A nanobody against a DUF503 domain-containing protein: mutation notebook

The target was a DUF503 domain-containing protein from Bacillota, and the binder was a nanobody of 126 residues. All structures and outcomes here were computed, not measured, so experiments might show something different. Residues were numbered sequentially along each chain. "The template" means the best design so far, to which each variant was compared.

Target sequence: MFAGICRLGLILPEGNSLKEKRNIVKSIIERLRHRFNISIAEVERHDALRRAGIGFAVVSNEKSHLEKLIHSVVNHIELDGRVEIEFIEQEIL
Starting design: QVQLVESGGGLVQAGDSLRLSCAASGRTSILKIMAWFRQAPGKEREFVAAIGLSNGKTYYADSVRGRFTISKDNAKNTVNLRMNSLKSEDTAIYYCAAMLVATDTDYDDEELYTYWGQGTQVTVSS

A model of the two together, with the target as the first chain:
Amino acid sequence: MFAGICRLGLILPEGNSLKEKRNIVKSIIERLRHRFNISIAEVERHDALRRAGIGFAVVSNEKSHLEKLIHSVVNHIELDGRVEIEFIEQEIL
Amino acid sequence: QVQLVESGGGLVQAGDSLRLSCAASGRTSILKIMAWFRQAPGKEREFVAAIGLSNGKTYYADSVRGRFTISKDNAKNTVNLRMNSLKSEDTAIYYCAAMLVATDTDYDDEELYTYWGQGTQVTVSS
Repeated sequence: MFAGICRLGLILPEGNSLKEKRNIVKSIIERLRHRFNISIAEVERHDALRRAGIGFAVVSNEKSHLEKLIHSVVNHIELDGRVEIEFIEQEIL
Repeated sequence: QVQLVESGGGLVQAGDSLRLSCAASGRTSILKIMAWFRQAPGKEREFVAAIGLSNGKTYYADSVRGRFTISKDNAKNTVNLRMNSLKSEDTAIYYCAAMLVATDTDYDDEELYTYWGQGTQVTVSS
């Protein structure tokens, strides 16, 4: 059994209110939750209007499947266009 | 958010050497692996070589092992492919690609590469 944990730091566009930031992050999380079989949440709340954190976890019996799933989630966030990824931290257990 | 630009392609004779470069710009700090793929006319795109950007570990397709060398230049955010002993079957469009997720096993899976360059033509005549 393999487990993957991934944490992403996100940068949001200028001019968003805190409410708009939360709506963008919530939308990203809900879209990912509907598309992928993952446990996902906002994991580091910043009072700064430009920063948010997302964490997700996945399990699989196959490391390659796990890596492809992590890639697909990260790629979906990167290509969303509403946020920029500041960093990606991953760990496979 | 990341742009990849290849350079160094051209027309060469069989047995010659050629050096390709891939310059990365933008938010390059999120990149984990950079690679070269190639596509010959009428064929599927195939893996050539990859390099891990943090650990420097290199990977090669069997068809190029011993002839091609991939390297990175951290100061210029570039990855280079030195191609020695070129053959006519090396004729292809060469693409630079970048992956956001580290792997030791799936470096040759083009589906895992998020960013792609426009390609540079390499033509090897006899």

In its modelled pose, the starting design lay across helical residues Lys63 to Glu78 and strand residues Glu84 to Ile92 of the target. CDR3 supplied most of the contacts. The binder's Leu100 and Val101 sat against a nonpolar patch that included the target's Ile70, Val74 and Ile88, while polar and charged CDR3 residues met the helices around it. From CDR1, the binder's Arg27 formed a salt bridge with the target's Glu84. This design was the first template.

Trial 1. The mutation was T114K, in CDR3. The binder's Thr114 had hydrogen-bonded to the target's Asn75. With T114K, binding was predicted to come out much weaker than for the template, which stayed in place. The model no longer placed the complex with confidence, so there were no new contacts to read. A long, charged side chain probably did not suit a spot that had held a short, neutral one.

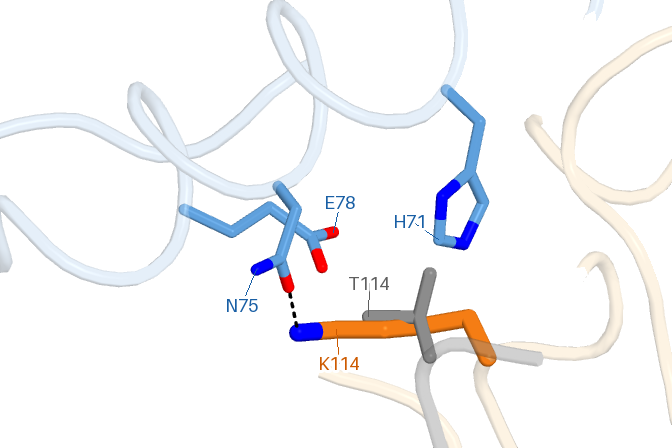
Close-up of T114K with the target's His71, Asn75 and Glu78; the old side chain is gray, the new one orange and the target's residues blue. Here and below, any dashes link polar atoms that lie close in one sampled model; the text follows the consensus of the predictions, so the two can differ.

Trial 2. The mutation was Y115K, near the end of CDR3. The binder's Tyr115 had hydrogen-bonded to the target's Glu78 and packed against it. Binding after Y115K was predicted to be about the same, and the template was kept. Lys115 formed a salt bridge with Glu78 instead. The attraction between opposite charges probably made up for the lost tyrosine contacts.

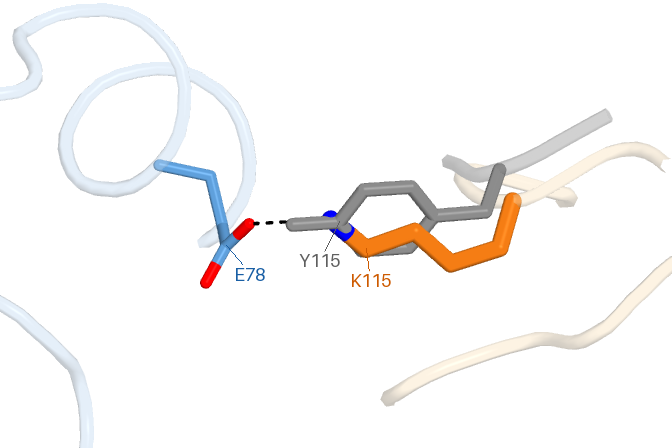
Close-up of Y115K with the target's Glu78.

Trial 3. The mutation was V101Y, in CDR3. The binder's Val101 had packed against the target's Ile70, His71 and Val74. When V101Y was applied to the binder, predicted binding went down sharply, and the template did not change. No reliable pose came back for this variant. Tyrosine is much larger than valine, and the likely problem was a lack of room for it.

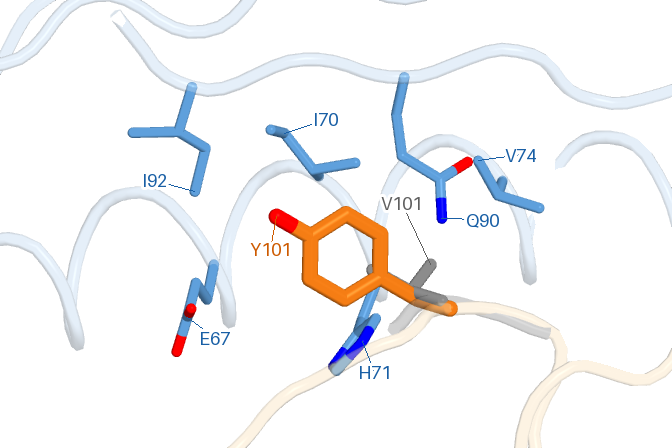
Close-up of V101Y with the target's Glu67, Ile70, His71, Val74, Gln90 and Ile92.

Trial 4. The mutation was D109E, in CDR3. The binder's Asp109 had formed a salt bridge with the target's Lys68. With D109E, binding was predicted to come out about equal to the template, which was retained. Glu109 kept the salt bridge with Lys68. Both side chains carry a negative charge, which probably mattered more here than the small difference in length.

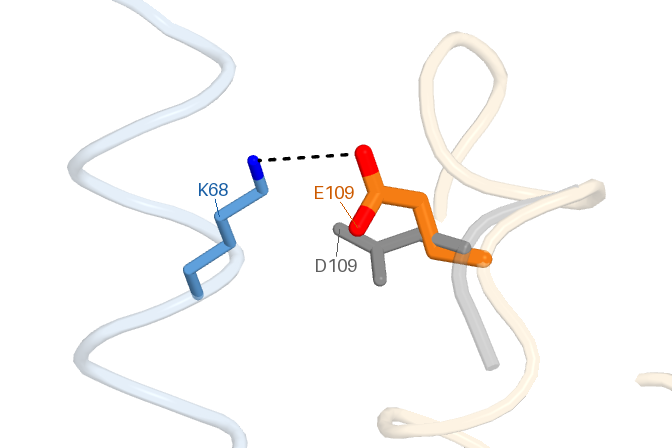
Close-up of D109E with the target's Lys68.

Trial 5. The mutation was T114D, at the position already tried with lysine. In the template, the binder's Thr114 still hydrogen-bonded to the target's Asn75. Binding after T114D was predicted to be much weaker, and the template stood. Again the modelled pose could not be trusted. Aspartate is close to threonine in size, so bulk alone was an unlikely cause; charge, of either sign, was the feature shared by both failed replacements.

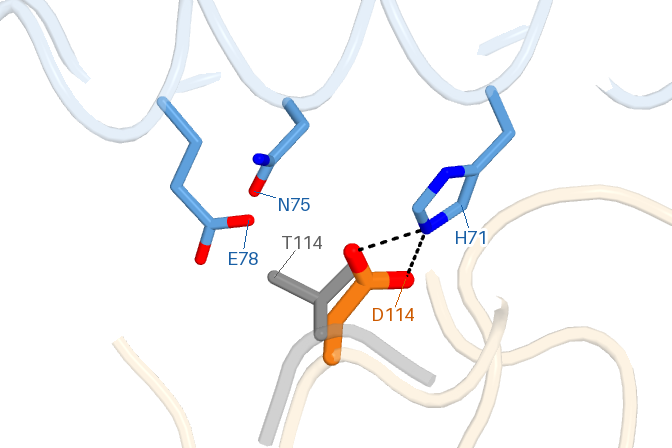
Close-up of T114D with the target's His71, Asn75 and Glu78.

Trial 6. The mutation was L100G, in CDR3. The binder's Leu100 had packed against the target's Val74, Glu78 and Ile88. When L100G was applied to the binder, predicted binding went down, and the template remained. The complex was not placed confidently. Glycine has no side chain to cover the nonpolar surface that leucine had covered, which probably explains the drop.

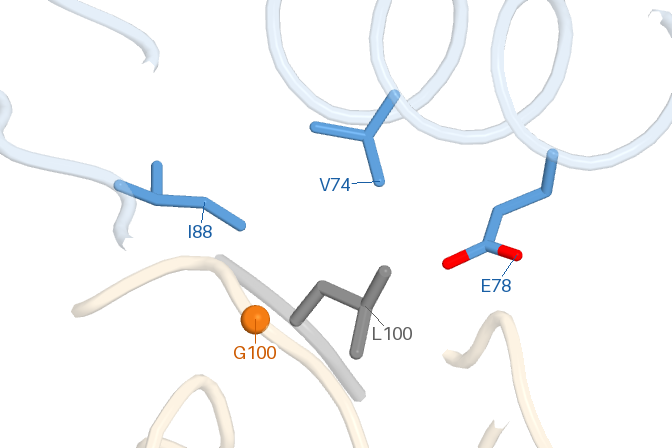
Close-up of L100G with the target's Val74, Glu78 and Ile88.

Trial 7. The mutation was L112M, in CDR3. The binder's Leu112 had packed against the target's Lys68 and His71, and its backbone had hydrogen-bonded to His71. With L112M, binding was predicted to come out much stronger than for the template, and this variant became the new template. Met112 kept all of those contacts, and the binder's Asp106 now also packed against Lys68. Methionine is more flexible than leucine and may have settled better, but the contacts do not account for so large a gain.

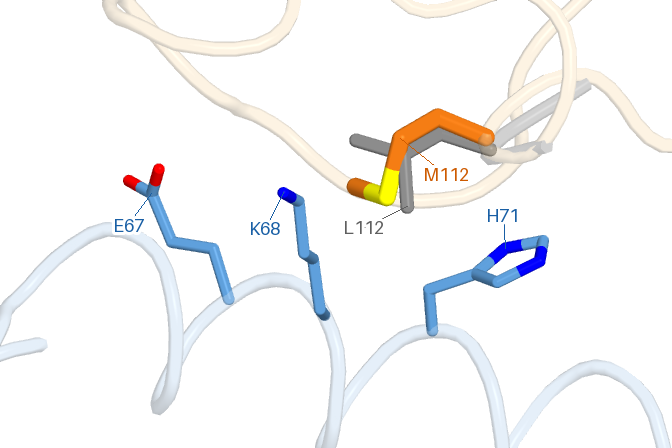
Close-up of L112M with the target's Glu67, Lys68 and His71.

Trial 8. The mutation was D106T, in CDR3, made on the template carrying Met112. The binder's Asp106 had hydrogen-bonded to the target's Ser64 and packed against Ser64 and Lys68, with its negative charge close to that of Glu67. Binding after D106T was predicted to be stronger, and the variant became the template. Thr106 kept the packing but not the hydrogen bond to Ser64. Nearby, the binder's Thr105 gained packing on Lys63, and Met112 on Glu67. Removing the repulsion from Glu67 was the likely benefit.

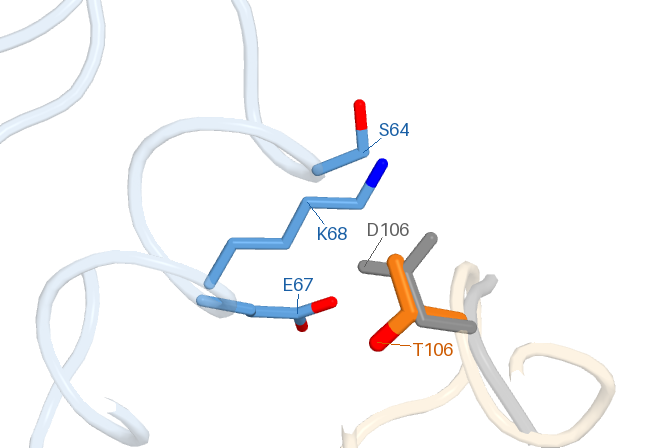
Close-up of D106T with the target's Ser64, Glu67 and Lys68.

Trial 9. The mutation was L100F. In the current template, the binder's Leu100 packed against the target's Val74 and Glu78. When L100F was applied to the binder, predicted binding went down, and the template was unchanged. Phe100 reached more residues, packing on His71, Val74, Asn75 and Ile88. However, the binder's Val101 lost its packing on Val74, Thr105 on Lys63 and Thr106 on Lys68. The bulkier ring probably disturbed its neighbours.

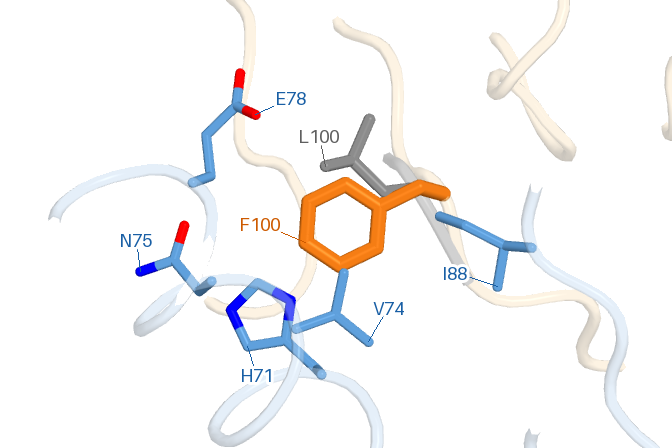
Close-up of L100F with the target's His71, Val74, Asn75, Glu78 and Ile88.

Trial 10. The mutation was T103L, in CDR3. The binder's Thr103 had hydrogen-bonded to the target's Glu67. With T103L, binding was predicted to come out stronger than for the template, and this variant took its place. Leu103 packed against Glu67 without that hydrogen bond. The backbones of the binder's Asp104, Thr105 and Thr106 now hydrogen-bonded to Glu67, while Thr105 lost its packing on Lys63. The new backbone bonds probably outweighed the one that was lost.

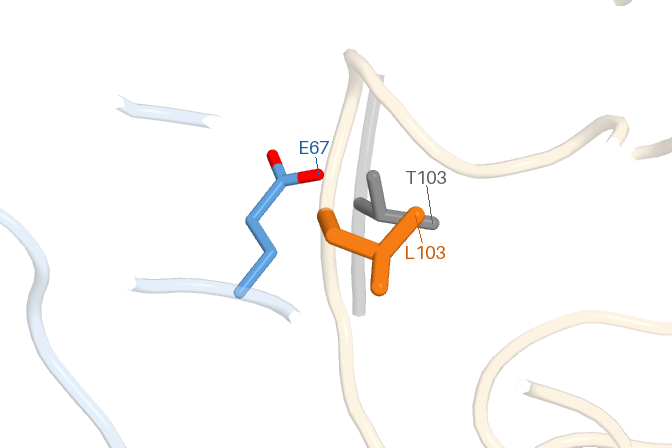
Close-up of T103L with the target's Glu67.

Trial 11. The mutation was V101N. The binder's Val101 packed against the target's Ile70, His71 and Val74. Binding after V101N was predicted to be weaker, and the template was kept. Asn101 packed only on Val74. A polar side chain was probably a poor partner for this largely nonpolar patch.

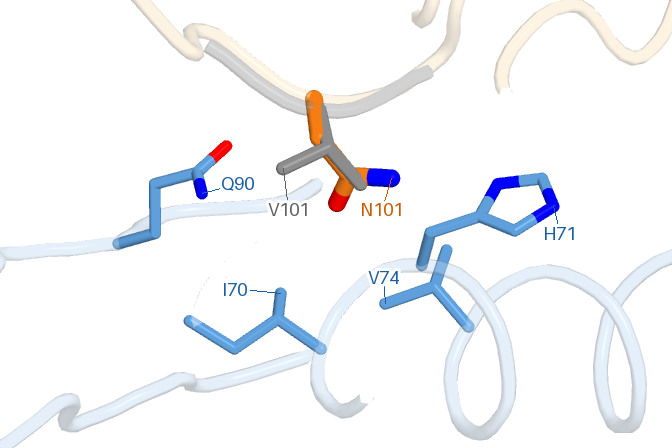
Close-up of V101N with the target's Ile70, His71, Val74 and Gln90.

Trial 12. The mutation was E111Q, in CDR3. The binder's Glu111 touched the target through its backbone, which hydrogen-bonded to His71. When E111Q was applied to the binder, predicted binding stayed flat, and the template held. Gln111 made the same backbone bond. Since the side chain had no listed contact, its charge probably mattered little.

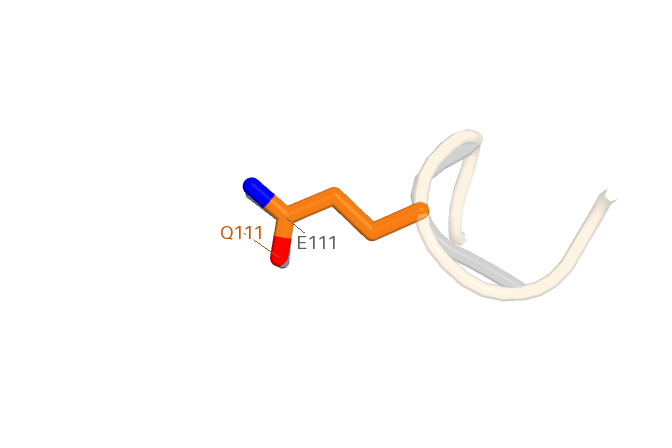
Close-up of E111Q, with no target residue close enough to be drawn.

Trial 13. The mutation was L100E. The binder's Leu100 packed against the target's Val74 and Glu78. With L100E, binding was predicted to come out much weaker than for the template, which stayed. Glu100 packed on Val74 and Ile88, with its charge near the like charge of Glu78. The binder's Met99 gained packing on His71, but Arg27 lost a salt bridge with Glu78, Lys32 its packing on Ile88, and Val101 its packing on His71. Putting a negative charge beside nonpolar and acidic residues was the likely fault.

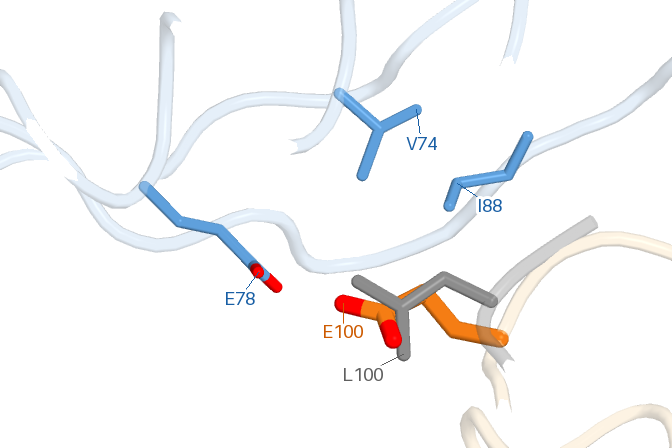
Close-up of L100E with the target's Val74, Glu78 and Ile88.

Trial 14. The mutation was A102S, in CDR3. The binder's Ala102 packed against the target's Gln90 and hydrogen-bonded to it through its backbone. Binding after A102S was predicted to be about the same, and the template did not move. Ser102 kept both contacts. The added hydroxyl is small, and it brought no new listed contact.

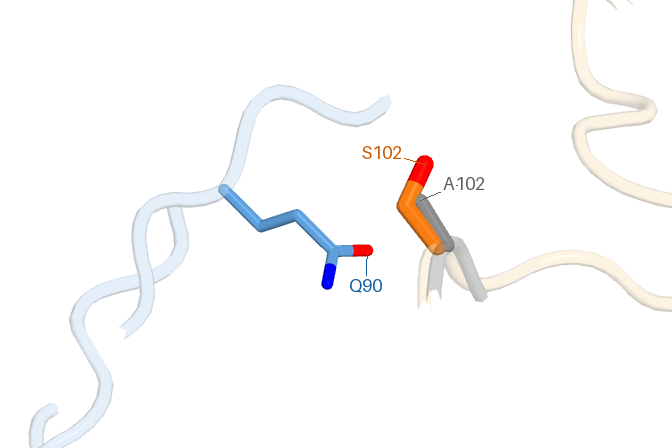
Close-up of A102S with the target's Gln90.

Trial 15. The mutation was V101I. The binder's Val101 packed against the target's Ile70, His71 and Val74. When V101I was applied to the binder, predicted binding stayed flat, and the template was retained. Ile101 packed on the same three residues, although the binder's Lys32 lost its packing on Ile88. Isoleucine is only slightly larger than valine and equally nonpolar, which probably explains the near match.

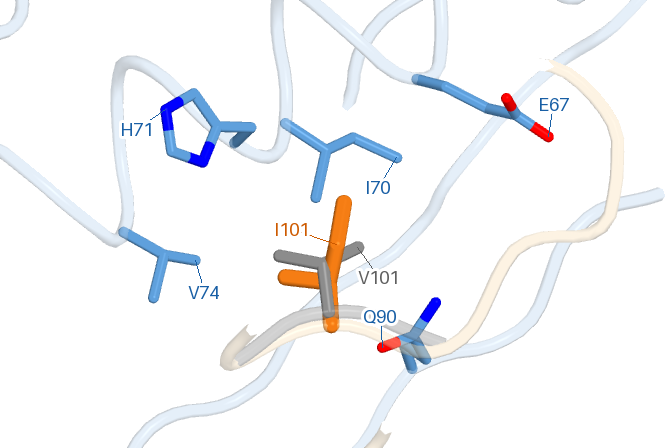
Close-up of V101I with the target's Glu67, Ile70, His71, Val74 and Gln90.

Trial 16. The mutation was T106G. The binder's Thr106 packed against the target's Ser64 and Lys68, and it hydrogen-bonded to Glu67 through both backbone and side chain. With T106G, binding was predicted to come out weaker than for the template, which was kept. Gly106 held only the backbone bond. The binder's Asp104 gained packing on Lys63, while Met112 lost its packing on Glu67. Loss of the threonine side chain's contacts was the probable cause.

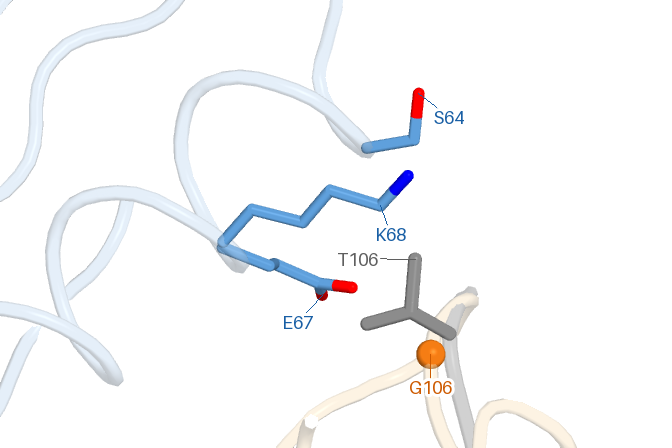
Close-up of T106G with the target's Ser64, Glu67 and Lys68.

The best design overall was therefore the trial 10 variant, which carried L112M, D106T and T103L. Its binding was predicted to be much stronger than that of the starting design, and its modelled interface was confident.

Final design: QVQLVESGGGLVQAGDSLRLSCAASGRTSILKIMAWFRQAPGKEREFVAAIGLSNGKTYYADSVRGRFTISKDNAKNTVNLRMNSLKSEDTAIYYCAAMLVALDTTYDDEEMYTYWGQGTQVTVSS

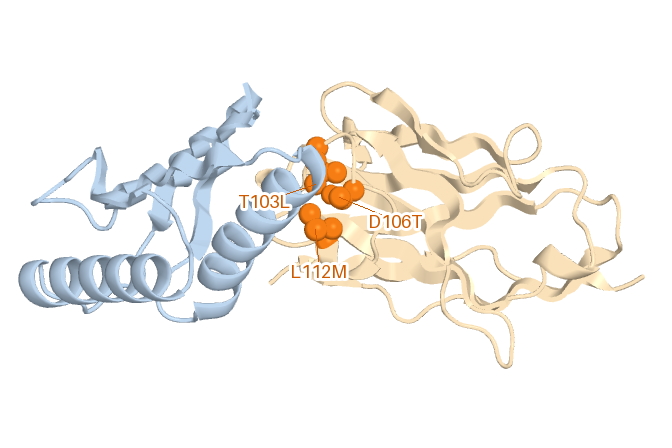
The whole final complex, with the target in pale blue, the binder in pale orange and the side chains that differ from the start as orange spheres.

What this target wants from a binder, as far as these predictions go, is a CDR3 with a nonpolar centre and well-matched polar surroundings. At position 100 they favored leucine, which packed on the target's Val74 and Glu78; glycine, phenylalanine and especially glutamate did worse. At 101, facing Ile70, His71 and Val74, they favored a compact, branched, nonpolar side chain: valine and isoleucine were about equal, asparagine was worse and tyrosine much worse.

Around the target's Glu67, the predictions favored leucine over threonine at 103, and threonine over both aspartate and glycine at 106. At 112, beside Lys68 and His71, methionine was strongly favored over leucine, for reasons the contacts left unclear. At 114, near Asn75, the neutral threonine was favored, and a charge of either sign was best avoided.

Some positions allowed a choice. An acid of either length at 109 kept the salt bridge with Lys68, and either tyrosine or lysine at 115 could engage Glu78. Alanine and serine were interchangeable at 102, as were glutamate and glutamine at 111, where the backbone made the listed contacts. The binder's Arg27, which met Glu78 and Glu84 in the final model, was never varied, so its importance remains untested.